# Mutating a nanobody against the SufE-like protein slr1419

The target is slr1419, an uncharacterized SufE-like protein from Synechocystis sp. The site is largely helical, with a few loop residues, and mixes charged, polar and hydrophobic side chains.

Target sequence: MNRLSIIFPNLVMANATLPPNLAKIVERFQRHTDPKKRYEQLLWYGKKLEPMMEEGKIAANKVQGCVSQVYITADLEDGKVMYQGDSDAQLVKGLVALLIQGLNGLTPTEIVELTPDFIEATGLQVSLTPSRANGFYNIFKMMQTKAIAFQLGQSYGEG

Starting nanobody: EVKLVESGGGLVQPGGSLRLSCAASGFTFSSYIMGWYRQTPGKQRDLVADIDTMGIANYGDSVKGRFTISRDNTKNTVYLQMNSLKPEDTAVYYCARFEVRGGRHYAYWGQGTQVTVSS

All structures and effects on binding are computational predictions, not measurements. Numbering runs sequentially along each chain rather than following an antibody scheme. The starting nanobody, our first working design, has no reliable placement on the target.

## Variant 1

With Met54 to Glu in CDR2 and His105 to Ile in CDR3, we'd expect binding as poor as the starting nanobody's. Neither design docks convincingly, leaving no contacts to interpret. We keep the starting sequence.

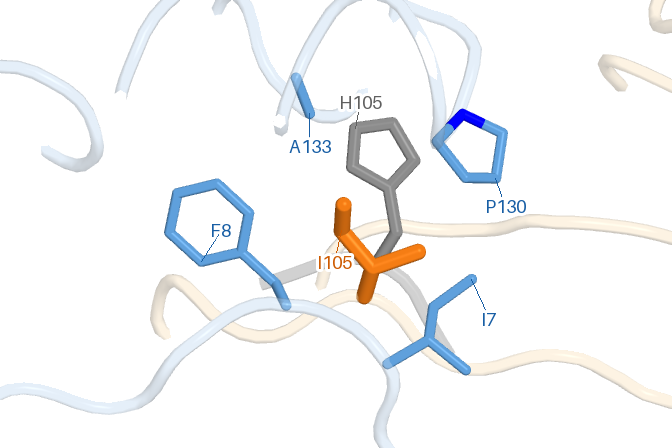
His105 to Ile (old side chain gray, new orange) with target Ile7, Phe8, Pro130 and Ala133 (blue), the old binder overlaid on the new pose. The close-ups each come from a single predicted structure, whose polar contacts are dashed; the discussion ignores those that don't recur across predictions.

## Variant 2

Introduced together into CDR2, Thr53 to Ile, Ile56 to Asp and Asn58 to Asp are a predicted improvement for binding. A defined pose emerges. Ile53 rests against target Pro35 and Lys36, and Asp56 grazes target Tyr39 and Arg132. Asp58 packs against target Val67 and Arg132, forming a salt bridge with the arginine. Added hydrophobic contact and complementary charge may both contribute. This becomes the working design.

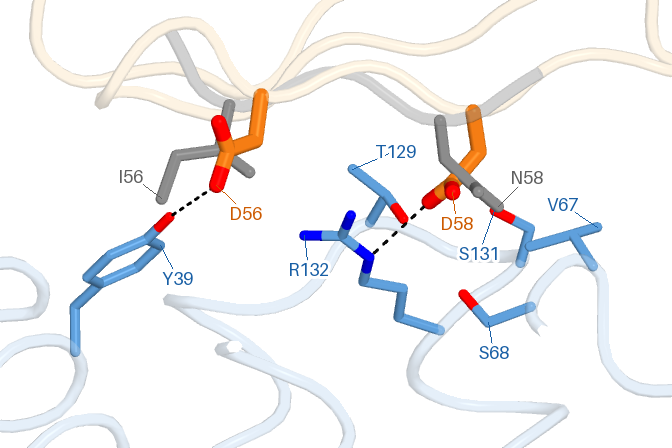
Asn58 to Asp and Ile56 to Asp, with target Tyr39, Val67 and Arg132.

## Variant 3

Modelled with the target, the CDR3 variant carrying Arg101 to Glu, His105 to Tyr and Tyr106 to Leu seems a weaker binder. Its placement becomes uncertain. Of the replaced residues, only His105 has steady contacts, including hydrogen bonds to the target backbone at Gln125 and Leu128, but the charge reversal at 101 could also matter. We discard the set.

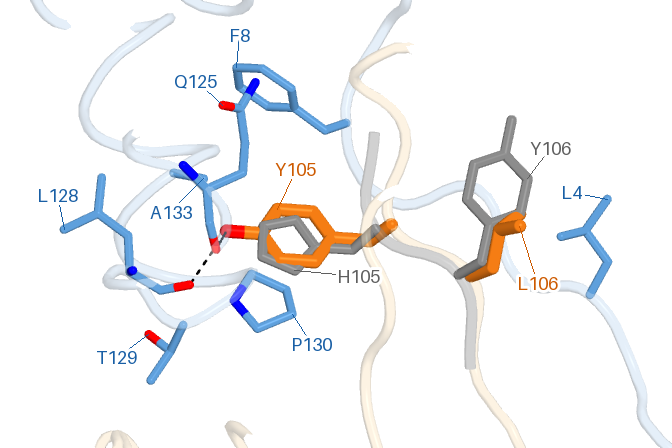
His105 to Tyr and Tyr106 to Leu, with target Gln125, Leu128 and Pro130, the old binder overlaid on the new pose.

## Variant 4

Relative to the working design, His105 to Tyr alone leaves the predicted interaction about the same. Tyrosine preserves the hydrogen bonds to the target backbone, and its larger ring also reaches target Phe8 and Ala133. Elsewhere, Met54 loses packing against target Lys36, and Asp58 against target Arg132, perhaps offsetting the gains. His105 stays.

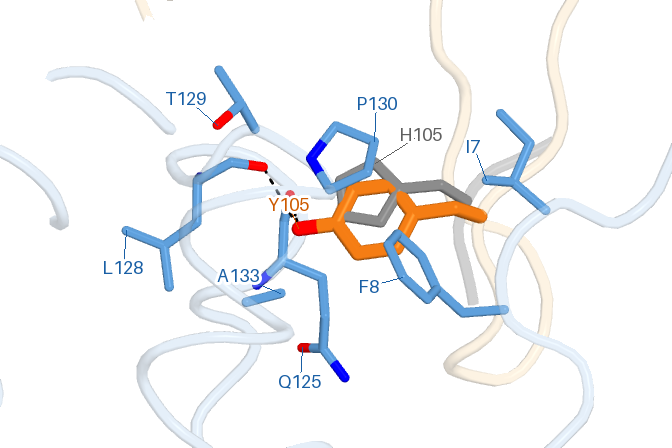
His105 to Tyr, with target Phe8, Gln125, Leu128 and Ala133, the old binder overlaid on the new pose.

## Variant 5

For Arg104 to Lys, His105 to Tyr and Tyr106 to Arg, we'd expect binding on par with the working design's. Tyr105 adds a hydrogen bond to the backbone of target Thr129, while Asp58 again loses packing against target Arg132. Binder positions 104 and 106 make no lasting contact before or after, which may explain their tolerance here. Nothing carries forward.

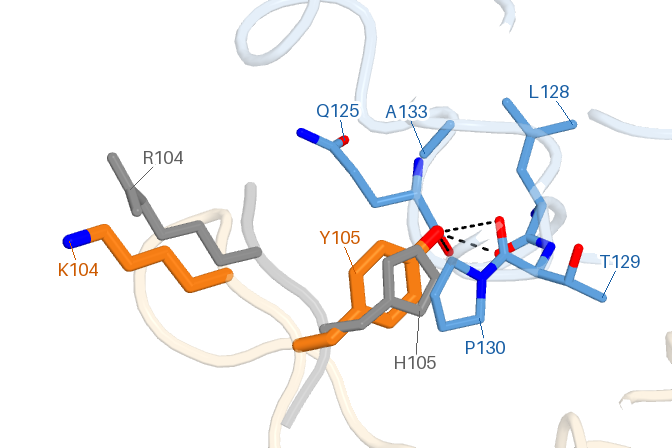
His105 to Tyr and Arg104 to Lys, with target Gln125, Thr129 and Ala133.

## Variant 6

In this binder, Gly103 to Asp with His105 to Ile is a large predicted setback. No dependable pose remains. Gly103 lightly touches target Glu120 and Gln125, so aspartate there might be repelled by the glutamate. Isoleucine also cannot supply histidine's side-chain hydrogen bonds. Either change could be responsible, and we drop both.

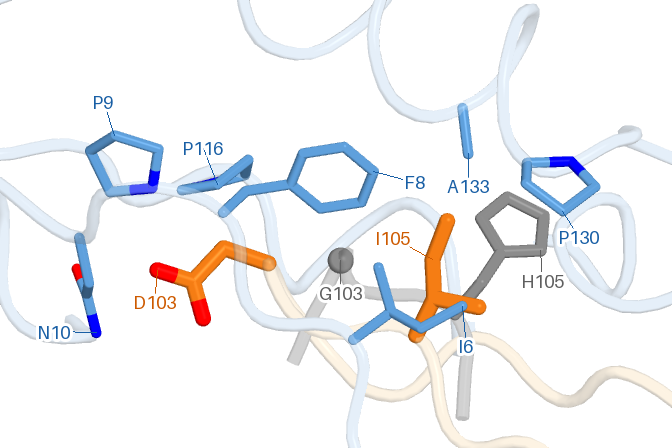
His105 to Ile and Gly103 to Asp, with target Phe8, Pro116 and Pro130, the old binder overlaid on the new pose.

## Variant 7

The variant with Phe98 to Tyr, Arg104 to Lys and Tyr106 to Leu, modelled in complex, appears a stronger binder. Locally, little explains this: either ring at 98 lies against target Pro130, Lys104 only brushes target Gln125, and 106 still lacks a steady partner.

The benefit may be indirect. Ile53 gains packing against target Tyr39, and Asp58 trades packing for hydrogen bonds to target Thr129 and Ser131, though binder Asp50 loses its bond to that serine. All three mutations carry forward.

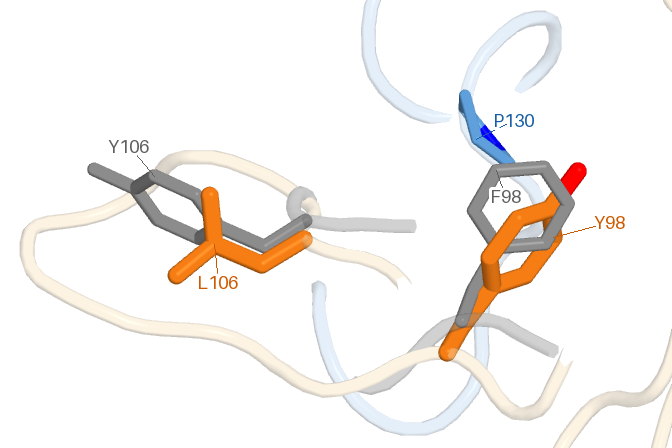
Phe98 to Tyr and Tyr106 to Leu, with target Pro130.

## Variant 8

Against the working design, Met54 to Glu makes the computed interaction neither stronger nor weaker. Methionine touches target Lys36 and Tyr39. Glutamate keeps only the tyrosine contact and forms no salt bridge with the lysine, while binder Ile53 slips off that tyrosine. Methionine seems dispensable, but with nothing gained we retain it.

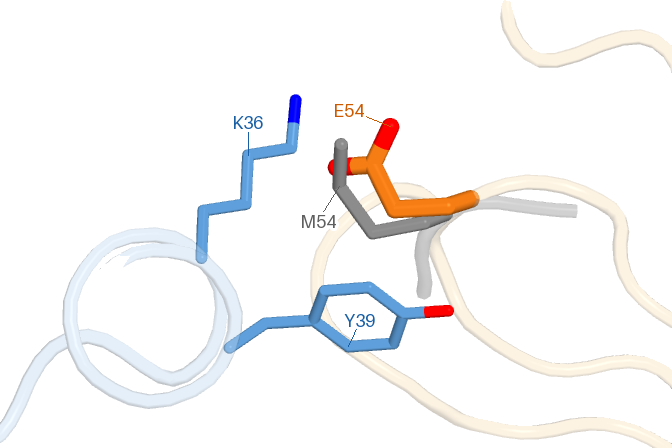
Met54 to Glu, with target Lys36 and Tyr39.

## Variant 9

With Ser31 to Phe in CDR1, Asp58 to Tyr in CDR2 and Val100 to Ser in CDR3, we'd expect far weaker binding. The nanobody no longer settles into place. Replacing Asp58 removes the carboxylate that pairs with target Arg132 and hydrogen-bonds to target Thr129 and Ser131. Serine offers less nonpolar surface than Val100 does to target Gln125 and Val126, and Phe31 adds bulk near target Pro35. Any of these could hurt, and none is kept.

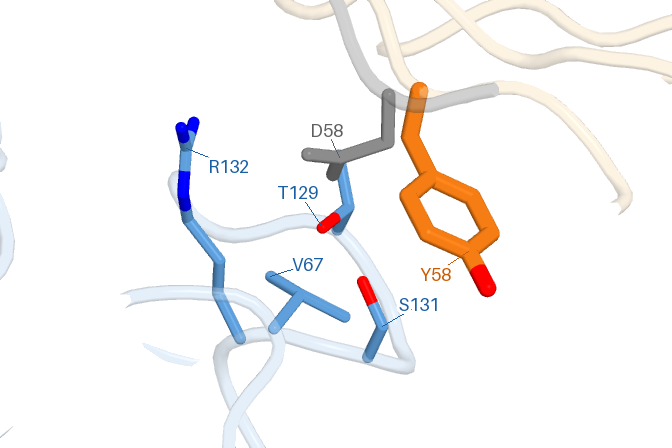
Asp58 to Tyr, with target Thr129, Ser131 and Arg132.

## Variant 10

Introduced together, Ser31 to Asp, Asp56 to Phe and Tyr98 to Phe are a predicted setback for binding. Position 56 exchanges the salt bridge it now makes with target Arg132 for packing against target Tyr39, and Ile53 loses contact with target Lys36 and Tyr39. These losses are plausible causes, since Phe98 still meets target Pro130 and Asp31 gives up only a faint touch on target Pro35. The working design stands.

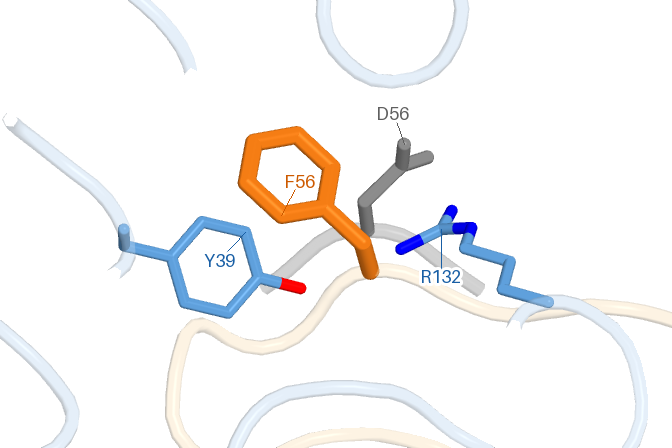
Asp56 to Phe, with target Tyr39 and Arg132.

## Variant 11

Modelled with the target, the variant combining Ile33 to Met, Asp52 to Ala and Tyr98 to Leu looks a far weaker binder. Its pose is unresolved. Alanine cannot reproduce Asp52's hydrogen bond to target Tyr39 or salt bridge with target Arg132. The other mutations may disturb the fit of position 33 against target Ser127, Leu128 and Thr129, and of 98 against target Pro130. We reject all three.

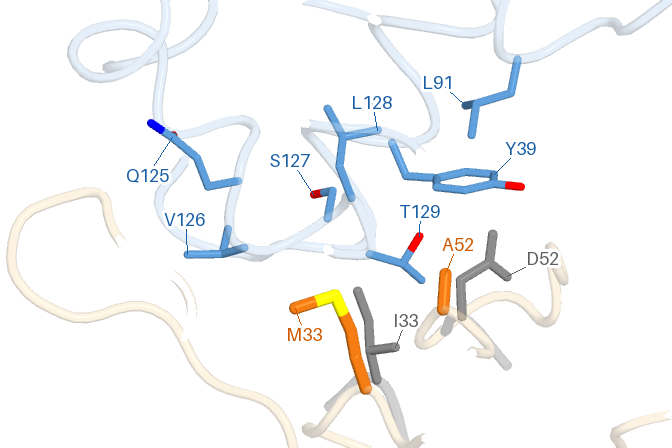
Ile33 to Met and Asp52 to Ala, with target Tyr39, Ser127, Leu128 and Thr129.

## Variant 12

Relative to the working design, Ile33 to Val with His105 to Tyr makes the predicted interaction far stronger. Val33 keeps isoleucine's partners, while Tyr105 adds a hydrogen bond to the target backbone at Thr129 and packing against target Gln125, Thr129 and Ala133. The pose shifts, bringing binder Asp52, Ile53 and Asp56 against target Leu128, Ser127 and Leu91, respectively, although Asp58 loses its bonds to target Ser131 and Arg132.

Tyr105 alone is neutral in the earlier background of variant 4, so the smaller valine may allow a seating that suits it, but neither mutation is isolated here. Both join the working design.

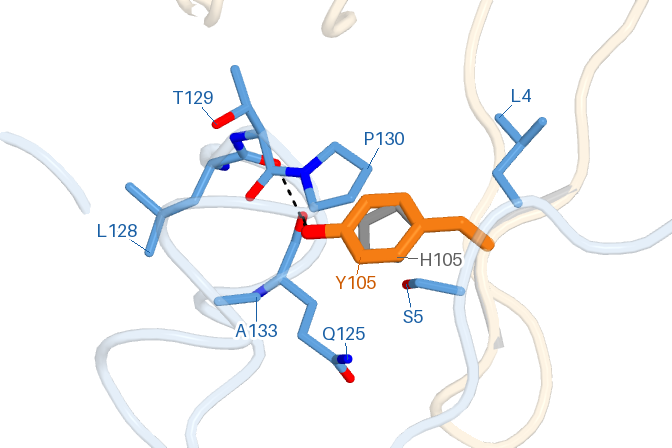
His105 to Tyr, with target Gln125, Thr129, Pro130 and Ala133, the old binder overlaid on the new pose.

## Variant 13

For Ser31 to Asp alone, we'd expect slightly stronger binding. Where serine skims target Pro35 and Val126, aspartate packs against the proline and forms a salt bridge with target Lys36. Repulsion from nearby target Asp34 may limit the gain. We keep Asp31.

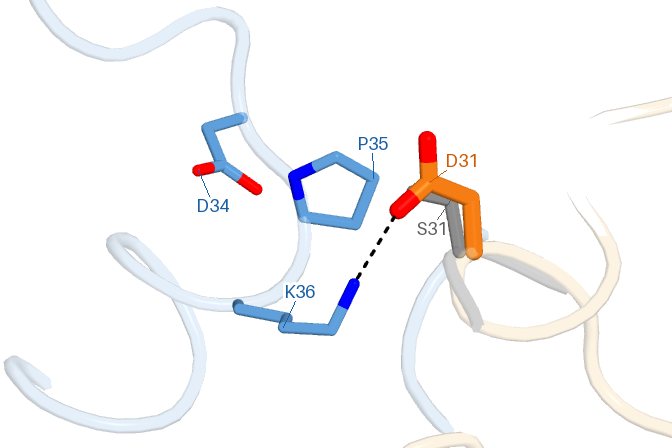
Ser31 to Asp, with target Asp34, Pro35 and Lys36.

## Variant 14

Introduced into this binder, Asp52 to Asn is a computed setback. Aspartate hydrogen-bonds to target Tyr39 and packs against it and target Leu128, whereas the neutral amide makes only glancing contacts. Binder Asp56 takes over that hydrogen bond and cedes its salt bridge with target Arg132 to binder Asp58, while Tyr105 loses its bond to target Thr129. Because size hardly changes, the carboxylate itself seems to organize this network. Asp52 stays.

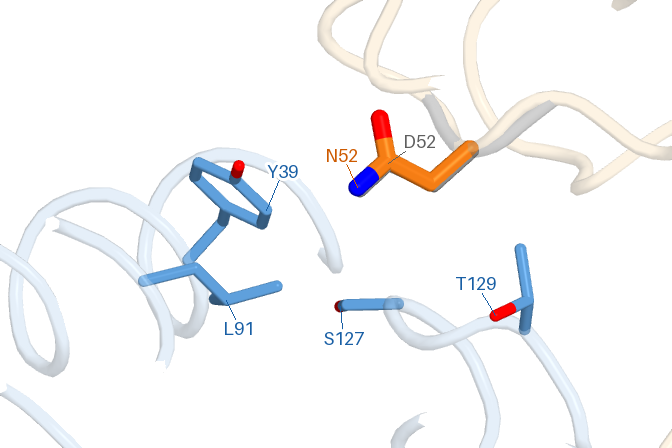
Asp52 to Asn, with target Tyr39, Leu91, Ser127 and Thr129, the old binder overlaid on the new pose.

## Variant 15

The Val33 to Tyr variant, modelled in complex, is seemingly a far weaker binder. Valine nestles against target Ser127, Leu128 and Thr129, but with tyrosine no trustworthy pose survives. The ring is probably too large for this space, and we keep Val33.

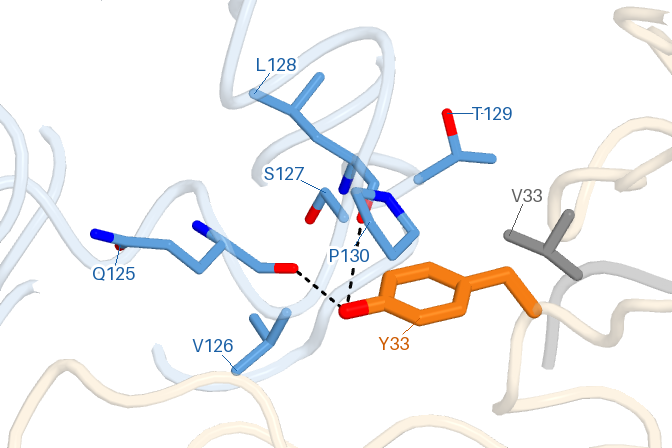
Val33 to Tyr, with target Ser127, Leu128 and Thr129.

## What this target wants from a binder

The best design is variant 13, with a confidently modelled interface and predicted binding far better than the starting nanobody's.

Final sequence: EVKLVESGGGLVQPGGSLRLSCAASGFTFSDYVMGWYRQTPGKQRDLVADIDIMGDADYGDSVKGRFTISRDNTKNTVYLQMNSLKPEDTAVYYCARYEVRGGKYLAYWGQGTQVTVSS

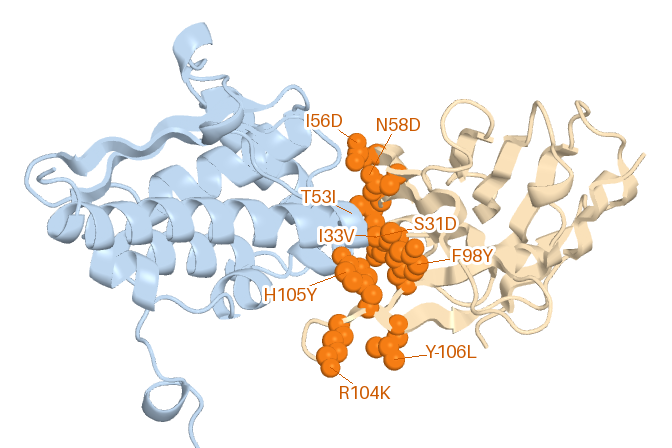
The final complex, with the target pale blue, the binder pale orange and side chains that differ from the start as orange spheres.

The predictions favor an acidic CDR2: Asp52 hydrogen-bonding to target Tyr39, Asp56 pairing with target Arg132, and Asp58 hydrogen-bonding to target Thr129. Around target Pro35 and Lys36, they favor hydrophobic Ile53 and, modestly, acidic Asp31.

Along the target stretch from Gln125 to Ala133, the preferred binder offers compact nonpolar side chains at 33 and 100, an aromatic ring at 98, and a ring at 105 that hydrogen-bonds to the target backbone. Tyr105 paired with Val33 fares best. Several of these preferences rest on mutations made together.

The clearest changes to avoid are a bulky ring at binder position 33 and loss of charge at 52. Combined mutations also caution against aromatic residues at 56 or 58, and against Asp103 with Ile105.